Target, cysteine dioxygenase: MSRFSFGQLYVLPPHPVFMVAVVTLDEERRNSLLDSCEHLSEMINWLDSIDCRPGLDELDSRLTSMEINLEGLKEHIGYTDDNGYQRNIIKKTDHYEMVAITWRAGQDTPIHDHKGSDCAFLIVEGTSTETVYELDEDNLAVPSHVRHYAPGEVCAASEPDIHRISNDTDDDLINLHVYTPPLSGFGIYEAA

Starting binder, a nanobody: DVQLVESGGGLVQAGGSLRLSCAASGFFDSKSNMYWGRQAPGKGREWVSFIFGVDGLTAYASSVKGRFTISRDNAKNTLYLQMNNLKPEDTALYYCAKQDGQTLNSAFASWGQGTQVTVSS

Structure prediction before any mutation:
């Protein structure tokens, strides 16, 4: 079919400006992961015991003290080649969401915020590049500064920050994220 | 095949609210990604809001965040867009879409014909 109808083209829906793959670990796979990752199991036991957000300082402290069995984690999480990055939900309750986020080389998130949740993350493998943005007069995102995080480092992100996480290296990137309360939605911004 | 039918559009004063519905008939997989888009007269297409089928993660265009809320009722096979604090620039034909898998090729998306929203100043 070498021709197309002009009328049909301007009713076609736009595609989303970002892609993400989402996988939720079922109970069996989660339990297997926790059996192989003692510090992750301890973190979840603590998170299960609280009924309000603990605050960024507490999340930072708890994540900073973790040692992750990388091989054990990687047996239970995946990557996507097609969707820009993957969220591997380890556990989600009404009070928190714990997610292993994976990026292949060159993958990134959209420019976004995450208002409504405290967010902290630990770099488990690879190098995470964070670009922070400010909005111009037309509400377009302009880069403000860039940060780099190595394995073992923790970021506790402010709710107002507008940022993008990218894997600018040739190696895989894995972050472990904790949201309190769970991330329910976020704004997506266009670059200037 | 799935058929998507939007409703709930109309004329509303600035600052007002509307709730759009998108009813799905035929085969509907609750794990499908769904979204709302819009097209203003003489303007290009714009995505508005997205809901991911697996875990219900949502995202919003910055122009509508804080004012619009996407939701889904799987028992009714219906997608919703709650629109609050409407502005004249929200005037558009609003349509819903269902995306199977992760491909963004529009030839493989199911979409509706739209419902008109007009916001008077």
């Amino acid at each position: 079919m070498s021709r197309f109808s002009f009328g049909q083209l301007y009713v076609l829906p736009p595609h989303p400006v970002f892609m993400v793959a989402v996988v939720t670990l079922d109970e069996e796979r989660r339990n297997s992961l926790l059996d192989s990752c003692e510090h992750l199991s301890e973190m979840i036991n603590w998170l299960d015991s609280i009924d309000c957000r603990p605050g960024l300082d507490e999340l930072d402290s708890r994540l900073t003290s973790m040692e992750i069995n990388l091989e054990g984690l990687k047996e239970h999480i995946g990557y996507t080649d097609d969707n820009g990055y993957q969220r591997n939900i380890i556990k989600k309750t009404d009070h928190y969401e714990m997610v292993a986020i994976t990026w292949r080389a060159g993958q990134d998130t959209p420019i976004h915020d995450h208002k409504g949740s405290d967010c902290a993350f630990l770099i488990v493998e690879g190098t995470s590049t964070e670009t922070v943005y400010e909005l111009d007069e037309d509400n377009l995102a302009v880069p403000s500064h860039v940060r780099h995080y190595a394995p073992g480092e923790v970021c506790a992100a402010s709710e107002p920050d507008i940022h993008r996480i990218s894997n600018d290296t040739d190696d895989d990137l894995i972050n472990l994220h904790v949201y309190t309360p769970p991330l329910s939605g976020f704004g997506i911004y266009e670059a200037a | 095949d799935v058929q998507l039918v939007e409703s709930g559009g109309g004329l509303v004063q600035a600052g007002g609210s509307l709730r759009l519905s998108c009813a799905a008939s035929g085969f509907f997989d609750s794990k499908s990604n769904m979204y709302w888009g819009r097209q203003a007269p003489g303007k290009g297409r714009e995505w508005v809001s997205f809901i991911f089928g697996v875990d219900g993660l949502t995202a919003y265009a910055s122009s509508v965040k804080g004012r619009f809320t996407i939701s889904r009722d799987n028992a009714k096979n219906t997608l919703y867009l709650q629109m609050n604090n409407l502005k004249p620039e929200d005037t558009a034909l609003y349509y819903c879409a269902k995306q199977d898998g992760q491909t963004l090729n529009s030839a493989f998306a199911s979409w509706g014909q739209g419902t008109q929203v007009t916001v008077s100043s």

The site was largely hydrophobic. The starting nanobody covered target Val17, Phe18, Val20 and Val22, and its CDR2 loop and adjoining framework paired backbone to backbone with target Ser184, Phe186 and Ile188. Target Arg87 and Asp113 supplied salt bridges. Numbering is sequential along each chain and follows no antibody scheme, and every mutation was made in the binder. All structures and outcomes here came from prediction, and none was measured.

## Variant 1

Tryptophan in place of Phe52, glutamine in place of Thr58 and isoleucine in place of Thr103 ranked better than the start, giving a new incumbent. Phe52 had touched target Val20 and Val22. The larger indole also reached target Val17 and Phe186, and Trp52 hydrogen-bonded to the backbone of target Val20. Gln58 kept the backbone pairing, while position 103 still had no lasting contact. Trp52 was the likeliest contributor, though it was not tested alone.

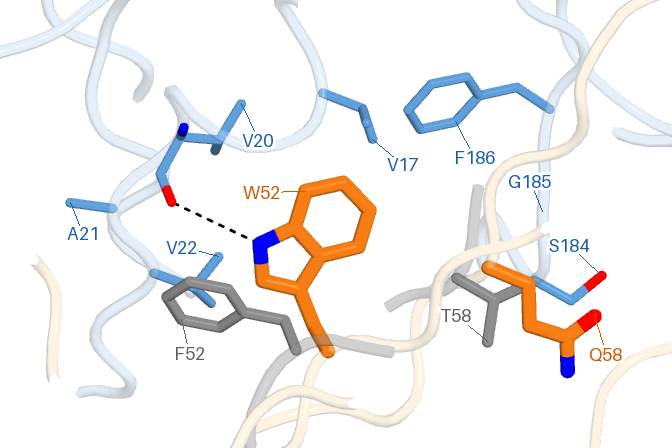
Tryptophan in place of Phe52 and glutamine in place of Thr58 (old side chains gray, new orange), with target Val17, Val20, Val22 and Phe186 (blue). Here and below, any dashes link polar atoms that lie close in one sampled model; the description keeps to bonds found in a majority of the models.

## Variant 2

With aspartate in place of Phe108 and arginine in place of Ser110, the design ranked worse than the incumbent. Neither original residue had steadily touched the target, and the variant could not be placed reliably, so contacts did not explain the loss.

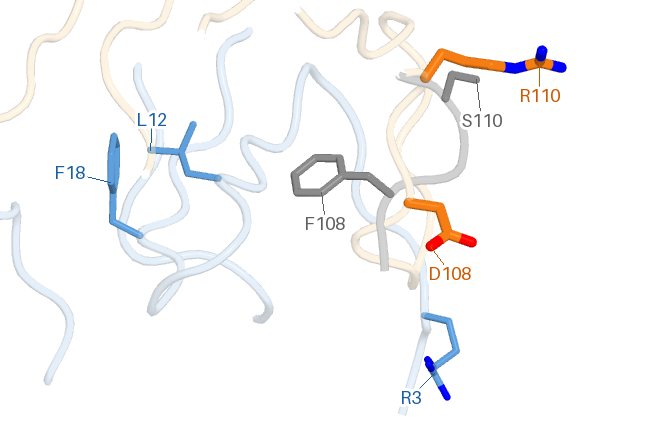
Aspartate in place of Phe108 and arginine in place of Ser110, with target Arg3, Leu12 and Phe18.

## Variant 3

Tryptophan in place of Tyr35, phenylalanine in place of Asp55 and methionine in place of Ala59 underperformed badly in silico. No dependable pose emerged. Tyr35 had rested against target Phe18, and Ala59 against target Phe186 and Ile188, so larger residues may have crowded both spots. Phenylalanine also could not reproduce Asp55's salt bridge to target Arg87.

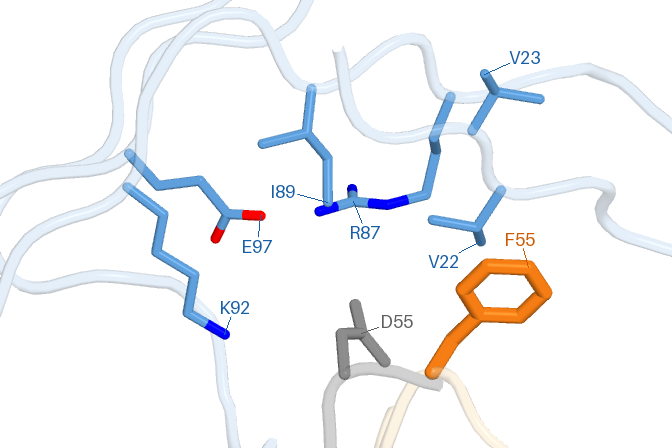
Phenylalanine in place of Asp55, with target Arg87, Ile89 and Lys92.

## Variant 4

Phenylalanine in place of Tyr35 and lysine in place of Gln102 outperformed the incumbent in silico, and both were kept. Gln102 had only grazed target Ala21, whereas lysine formed a salt bridge with target Asp82 and a hydrogen bond to the backbone of target Met19. Phe35 touched target Leu12 as well as Phe18. The pose shifted, and binder Gln99 and Ala107 gained hydrogen bonds to the target backbone. Either mutation may have helped seat CDR3.

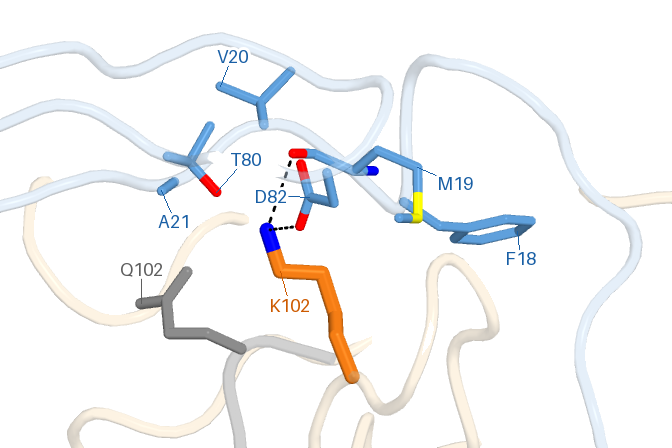
Lysine in place of Gln102, with target Met19, Ala21 and Asp82, the old binder laid onto the new pose.

## Variant 5

The variant with valine in place of Leu57 and glycine in place of Ser106 ranked far worse. Its placement was uncertain. Leu57 had lain against target Leu183, Ser184 and Phe186, which the shorter valine may have struggled to reach. Ser106 had made little contact, but glycine could have loosened CDR3.

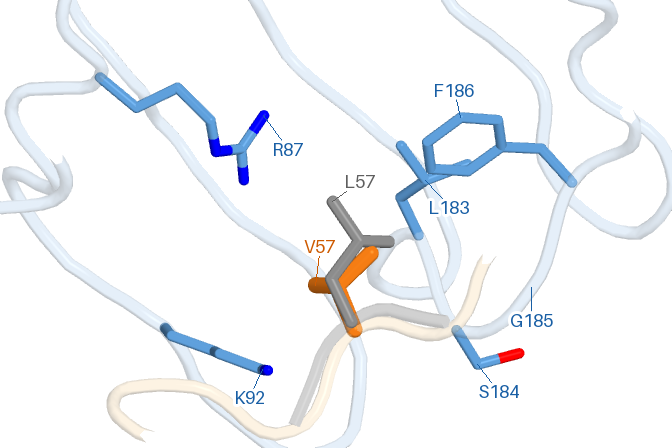
Valine in place of Leu57, with target Leu183, Ser184 and Phe186.

## Variant 6

Phenylalanine in place of Trp52 and methionine in place of Gln58 ranked far worse. The prediction settled on no clear pose. Gln58 had bonded through its backbone, which methionine could also offer, so suspicion fell on losing the indole's broad contact with target Val17, Val20, Val22 and Phe186.

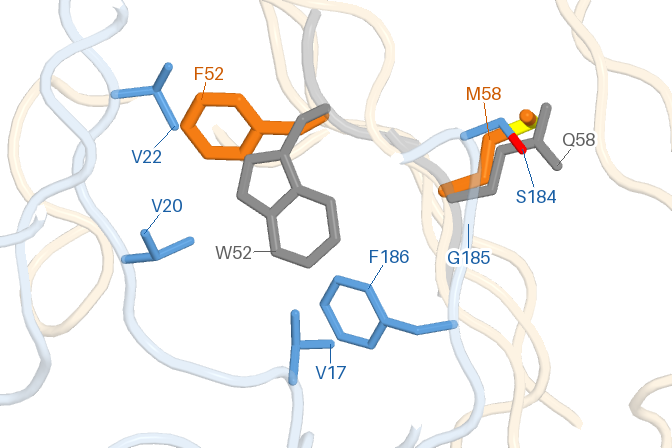
Phenylalanine in place of Trp52 and methionine in place of Gln58, with target Val17, Val20 and Phe186.

## Variant 7

Given valine in place of Asp100 and leucine in place of both Phe108 and Ala109, the design underperformed heavily in silico. Asp100 had packed against target Leu9, and Phe108 against target Leu9 and Val11, but their replacements only brushed this stretch. Position 109 lost its backbone bond to target Tyr10. Binder Gln99 and Lys102 also lost hydrogen bonds, suggesting a disturbance across CDR3.

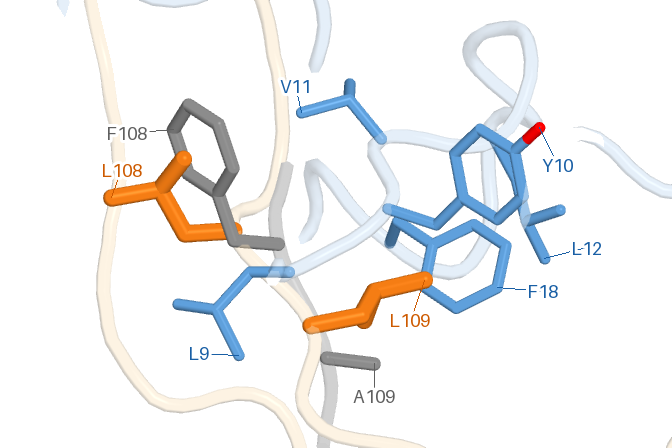
Leucine in place of Ala109 and Phe108, with target Leu9, Tyr10, Val11 and Leu12.

## Variant 8

Leucine in place of Phe50 and proline in place of Trp52 ranked far worse than the incumbent. No credible complex was predicted. The two rings had together covered target Val17, Phe18, Val20, Val22 and Phe186. Smaller residues probably covered this greasy patch poorly, and proline may have distorted CDR2.

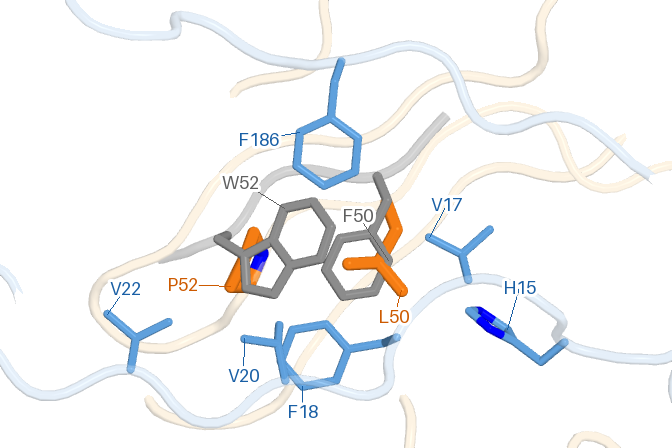
Proline in place of Trp52 and leucine in place of Phe50, with target Val17, Phe18 and Val20.

## Variant 9

Next came isoleucine in place of Leu57, leucine in place of Phe108 and proline in place of Ala109, which ranked far worse. The pose was unresolved. Proline lacks a backbone NH and may have broken the pairing of position 109 with target Tyr10. The other mutations reshaped side chains that had met target Phe186 and Val11, respectively.

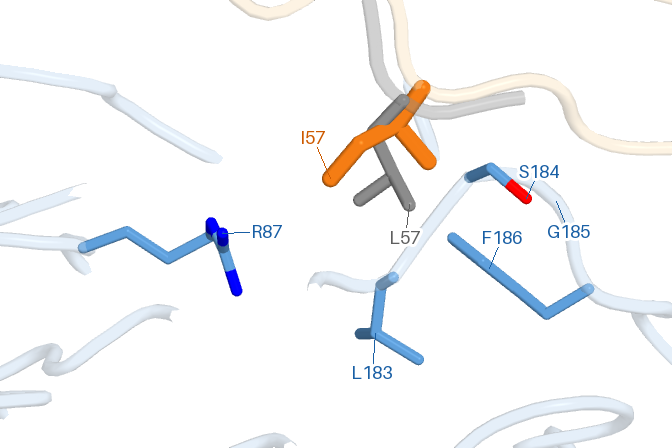
Isoleucine in place of Leu57, with target Arg87, Leu183 and Phe186.

## Variant 10

Tryptophan in place of Phe35, arginine in place of Phe108 and threonine in place of Ser110 underperformed in silico by a wide margin. The binder had no reliable position. Arginine plausibly suited hydrophobic target Leu9 and Val11 poorly, while tryptophan may have been too bulky beside target Leu12 and Phe18.

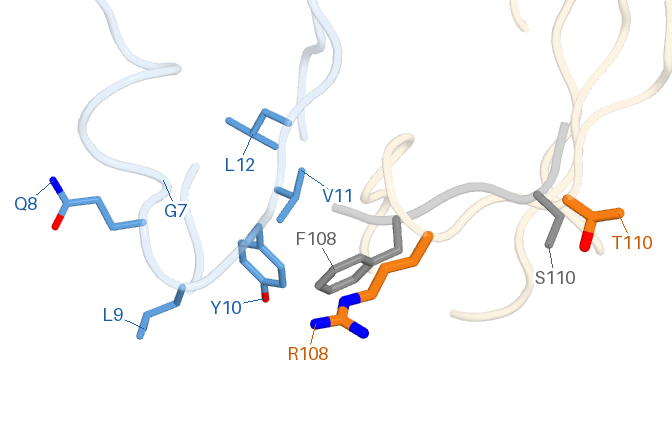
Arginine in place of Phe108 and threonine in place of Ser110, with target Gly7, Leu9 and Val11.

## Variant 11

With phenylalanine in place of Trp52, threonine in place of Gln58 and asparagine in place of Phe108, the design ranked far worse. In a shifted pose, Phe52 reached only target Val22, Asn108 made no lasting contact, and binder Phe35 left target Leu12 and Phe18. Thr58 made extra hydrogen bonds, which apparently could not offset the lost packing.

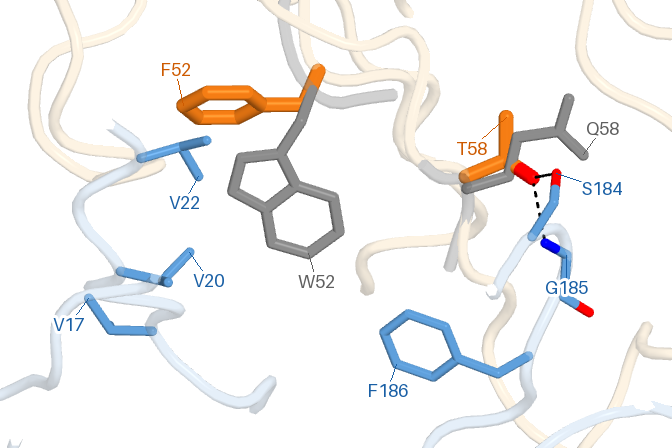
Phenylalanine in place of Trp52 and threonine in place of Gln58, with target Val22, Ser184 and Gly185.

## Variant 12

Tyrosine in place of Ser106 and aspartate in place of Ser110 greatly underperformed in silico. Ser106 had skimmed target Val11 and Met19, and Ser110 had sat against target Gly7. Added bulk or charge may have fitted poorly there, but no trustworthy pose showed which.

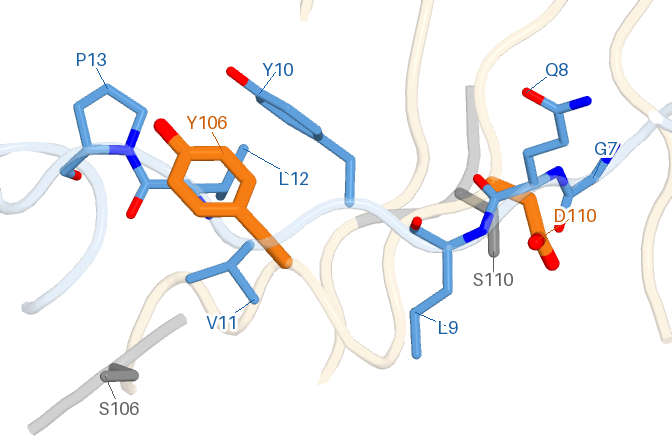
Tyrosine in place of Ser106 and aspartate in place of Ser110, laid onto the earlier design's pose, with target Gly7, Val11 and Leu12.

## Variant 13

Isoleucine in place of Phe35, proline in place of Phe50 and asparagine in place of Asp100 ranked far worse. Positions 35 and 50 still touched target Phe18 but lost target Leu12 and Val17, respectively, and position 100 lost target Leu9. The pose moved, taking binder Trp52 off target Val17 and Phe186. The two rings may have helped hold the binder's orientation.

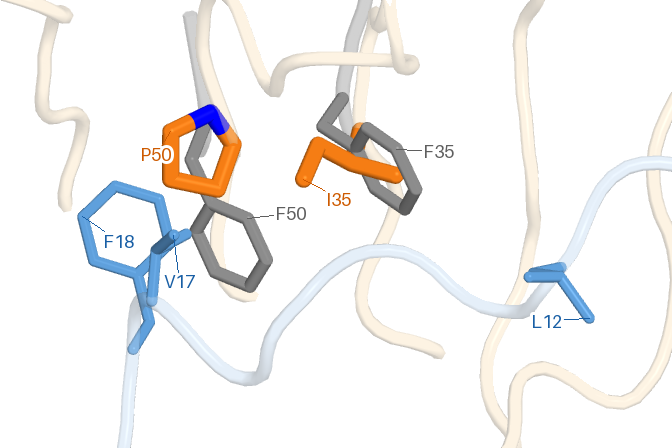
Isoleucine in place of Phe35 and proline in place of Phe50, with target Leu12, Val17 and Phe18.

## Variant 14

A design carrying isoleucine in place of Phe35 and leucine in place of both Phe108 and Ala109 ranked far worse. Its binding mode was unclear. The rings had covered target Leu9, Val11, Leu12 and Phe18, and hydrophobicity alone seemed no substitute for their shape, although the bulk of Leu109 could also have mattered.

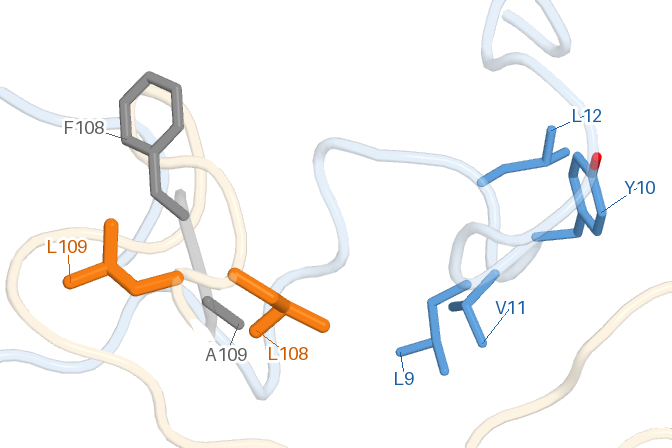
Leucine in place of Phe108 and Ala109, with target Leu9 through Leu12.

## Variant 15

Isoleucine in place of Asp55, threonine in place of Gln58 and leucine in place of Asn105 underperformed sharply in silico. No convincing pose resulted. Asp55 had paired with target Arg87, and Asn105 had hydrogen-bonded to the backbone of target Asn83, so these spots probably preferred polar partners.

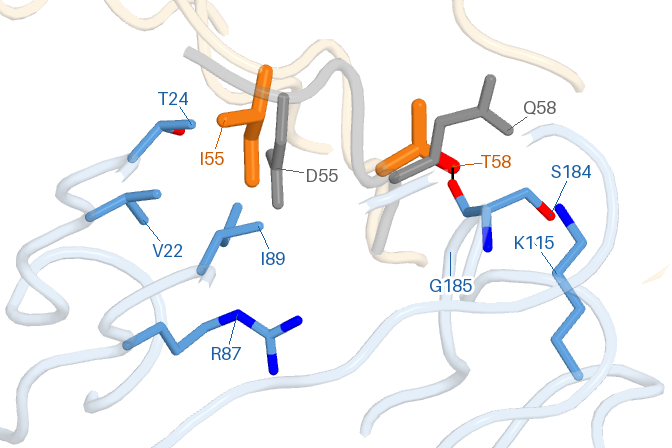
Isoleucine in place of Asp55 and threonine in place of Gln58, with target Arg87, Ile89 and Ser184.

## Variant 16

Tyrosine in place of both Phe50 and Phe108, with serine in place of Leu104, ranked better and became the incumbent. The tyrosines preserved the ring contacts, Tyr50 with target Val17 and Phe18, and Tyr108 with target Leu9 and Val11. Leu104 had lacked a steady partner, and serine only grazed target Met19. Elsewhere, binder Ser106 gained a hydrogen bond to target Leu12 while binder Trp111 lost one to target Gln8. The contacts singled out no one cause.

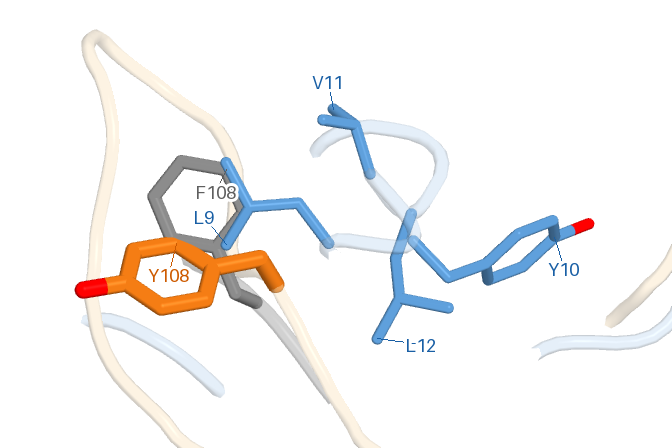
Tyrosine in place of Phe108, with target Leu9 and Val11.

## The final design and what the target wants

Variant 16 was the best overall and ranked far better than the start, with a confidently predicted interface. It carried Phe35, Tyr50, Trp52, Gln58, Lys102, Ile103, Ser104 and Tyr108.

Final sequence: DVQLVESGGGLVQAGGSLRLSCAASGFFDSKSNMFWGRQAPGKGREWVSYIWGVDGLQAYASSVKGRFTISRDNAKNTLYLQMNNLKPEDTALYYCAKQDGKISNSAYASWGQGTQVTVSS

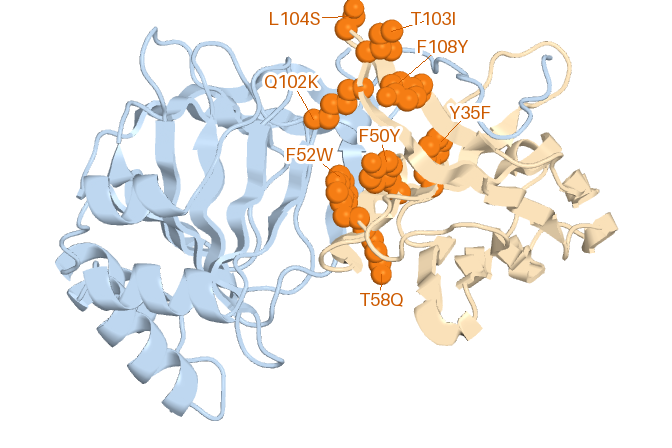
The whole final complex, with the target pale blue, the binder pale orange and side chains that differ from the start as orange spheres.

Because mutations always came in groups, the preferences at single positions were inferred. The predictions favored aromatic binder residues over the hydrophobic surface: tryptophan at 52, phenylalanine at 35, and tyrosine or phenylalanine at 50 and 108, supported by leucine at 57. Around these they favored polar partners, namely Lys102 for target Asp82, Asn105 for target Asn83, and Asp55 near target Arg87 and Lys92, although its salt bridge was absent from the final model.

They also favored intact backbone pairing, from binder 58, 60 and 62 to the target's Ser184–Ile188 stretch, and from binder 107 and 109 to target Leu12 and Tyr10. They disfavored designs that traded the rings for aliphatic, small polar or charged residues, put proline in the interface, or enlarged the small binder residues at 59, 106, 109 and 110.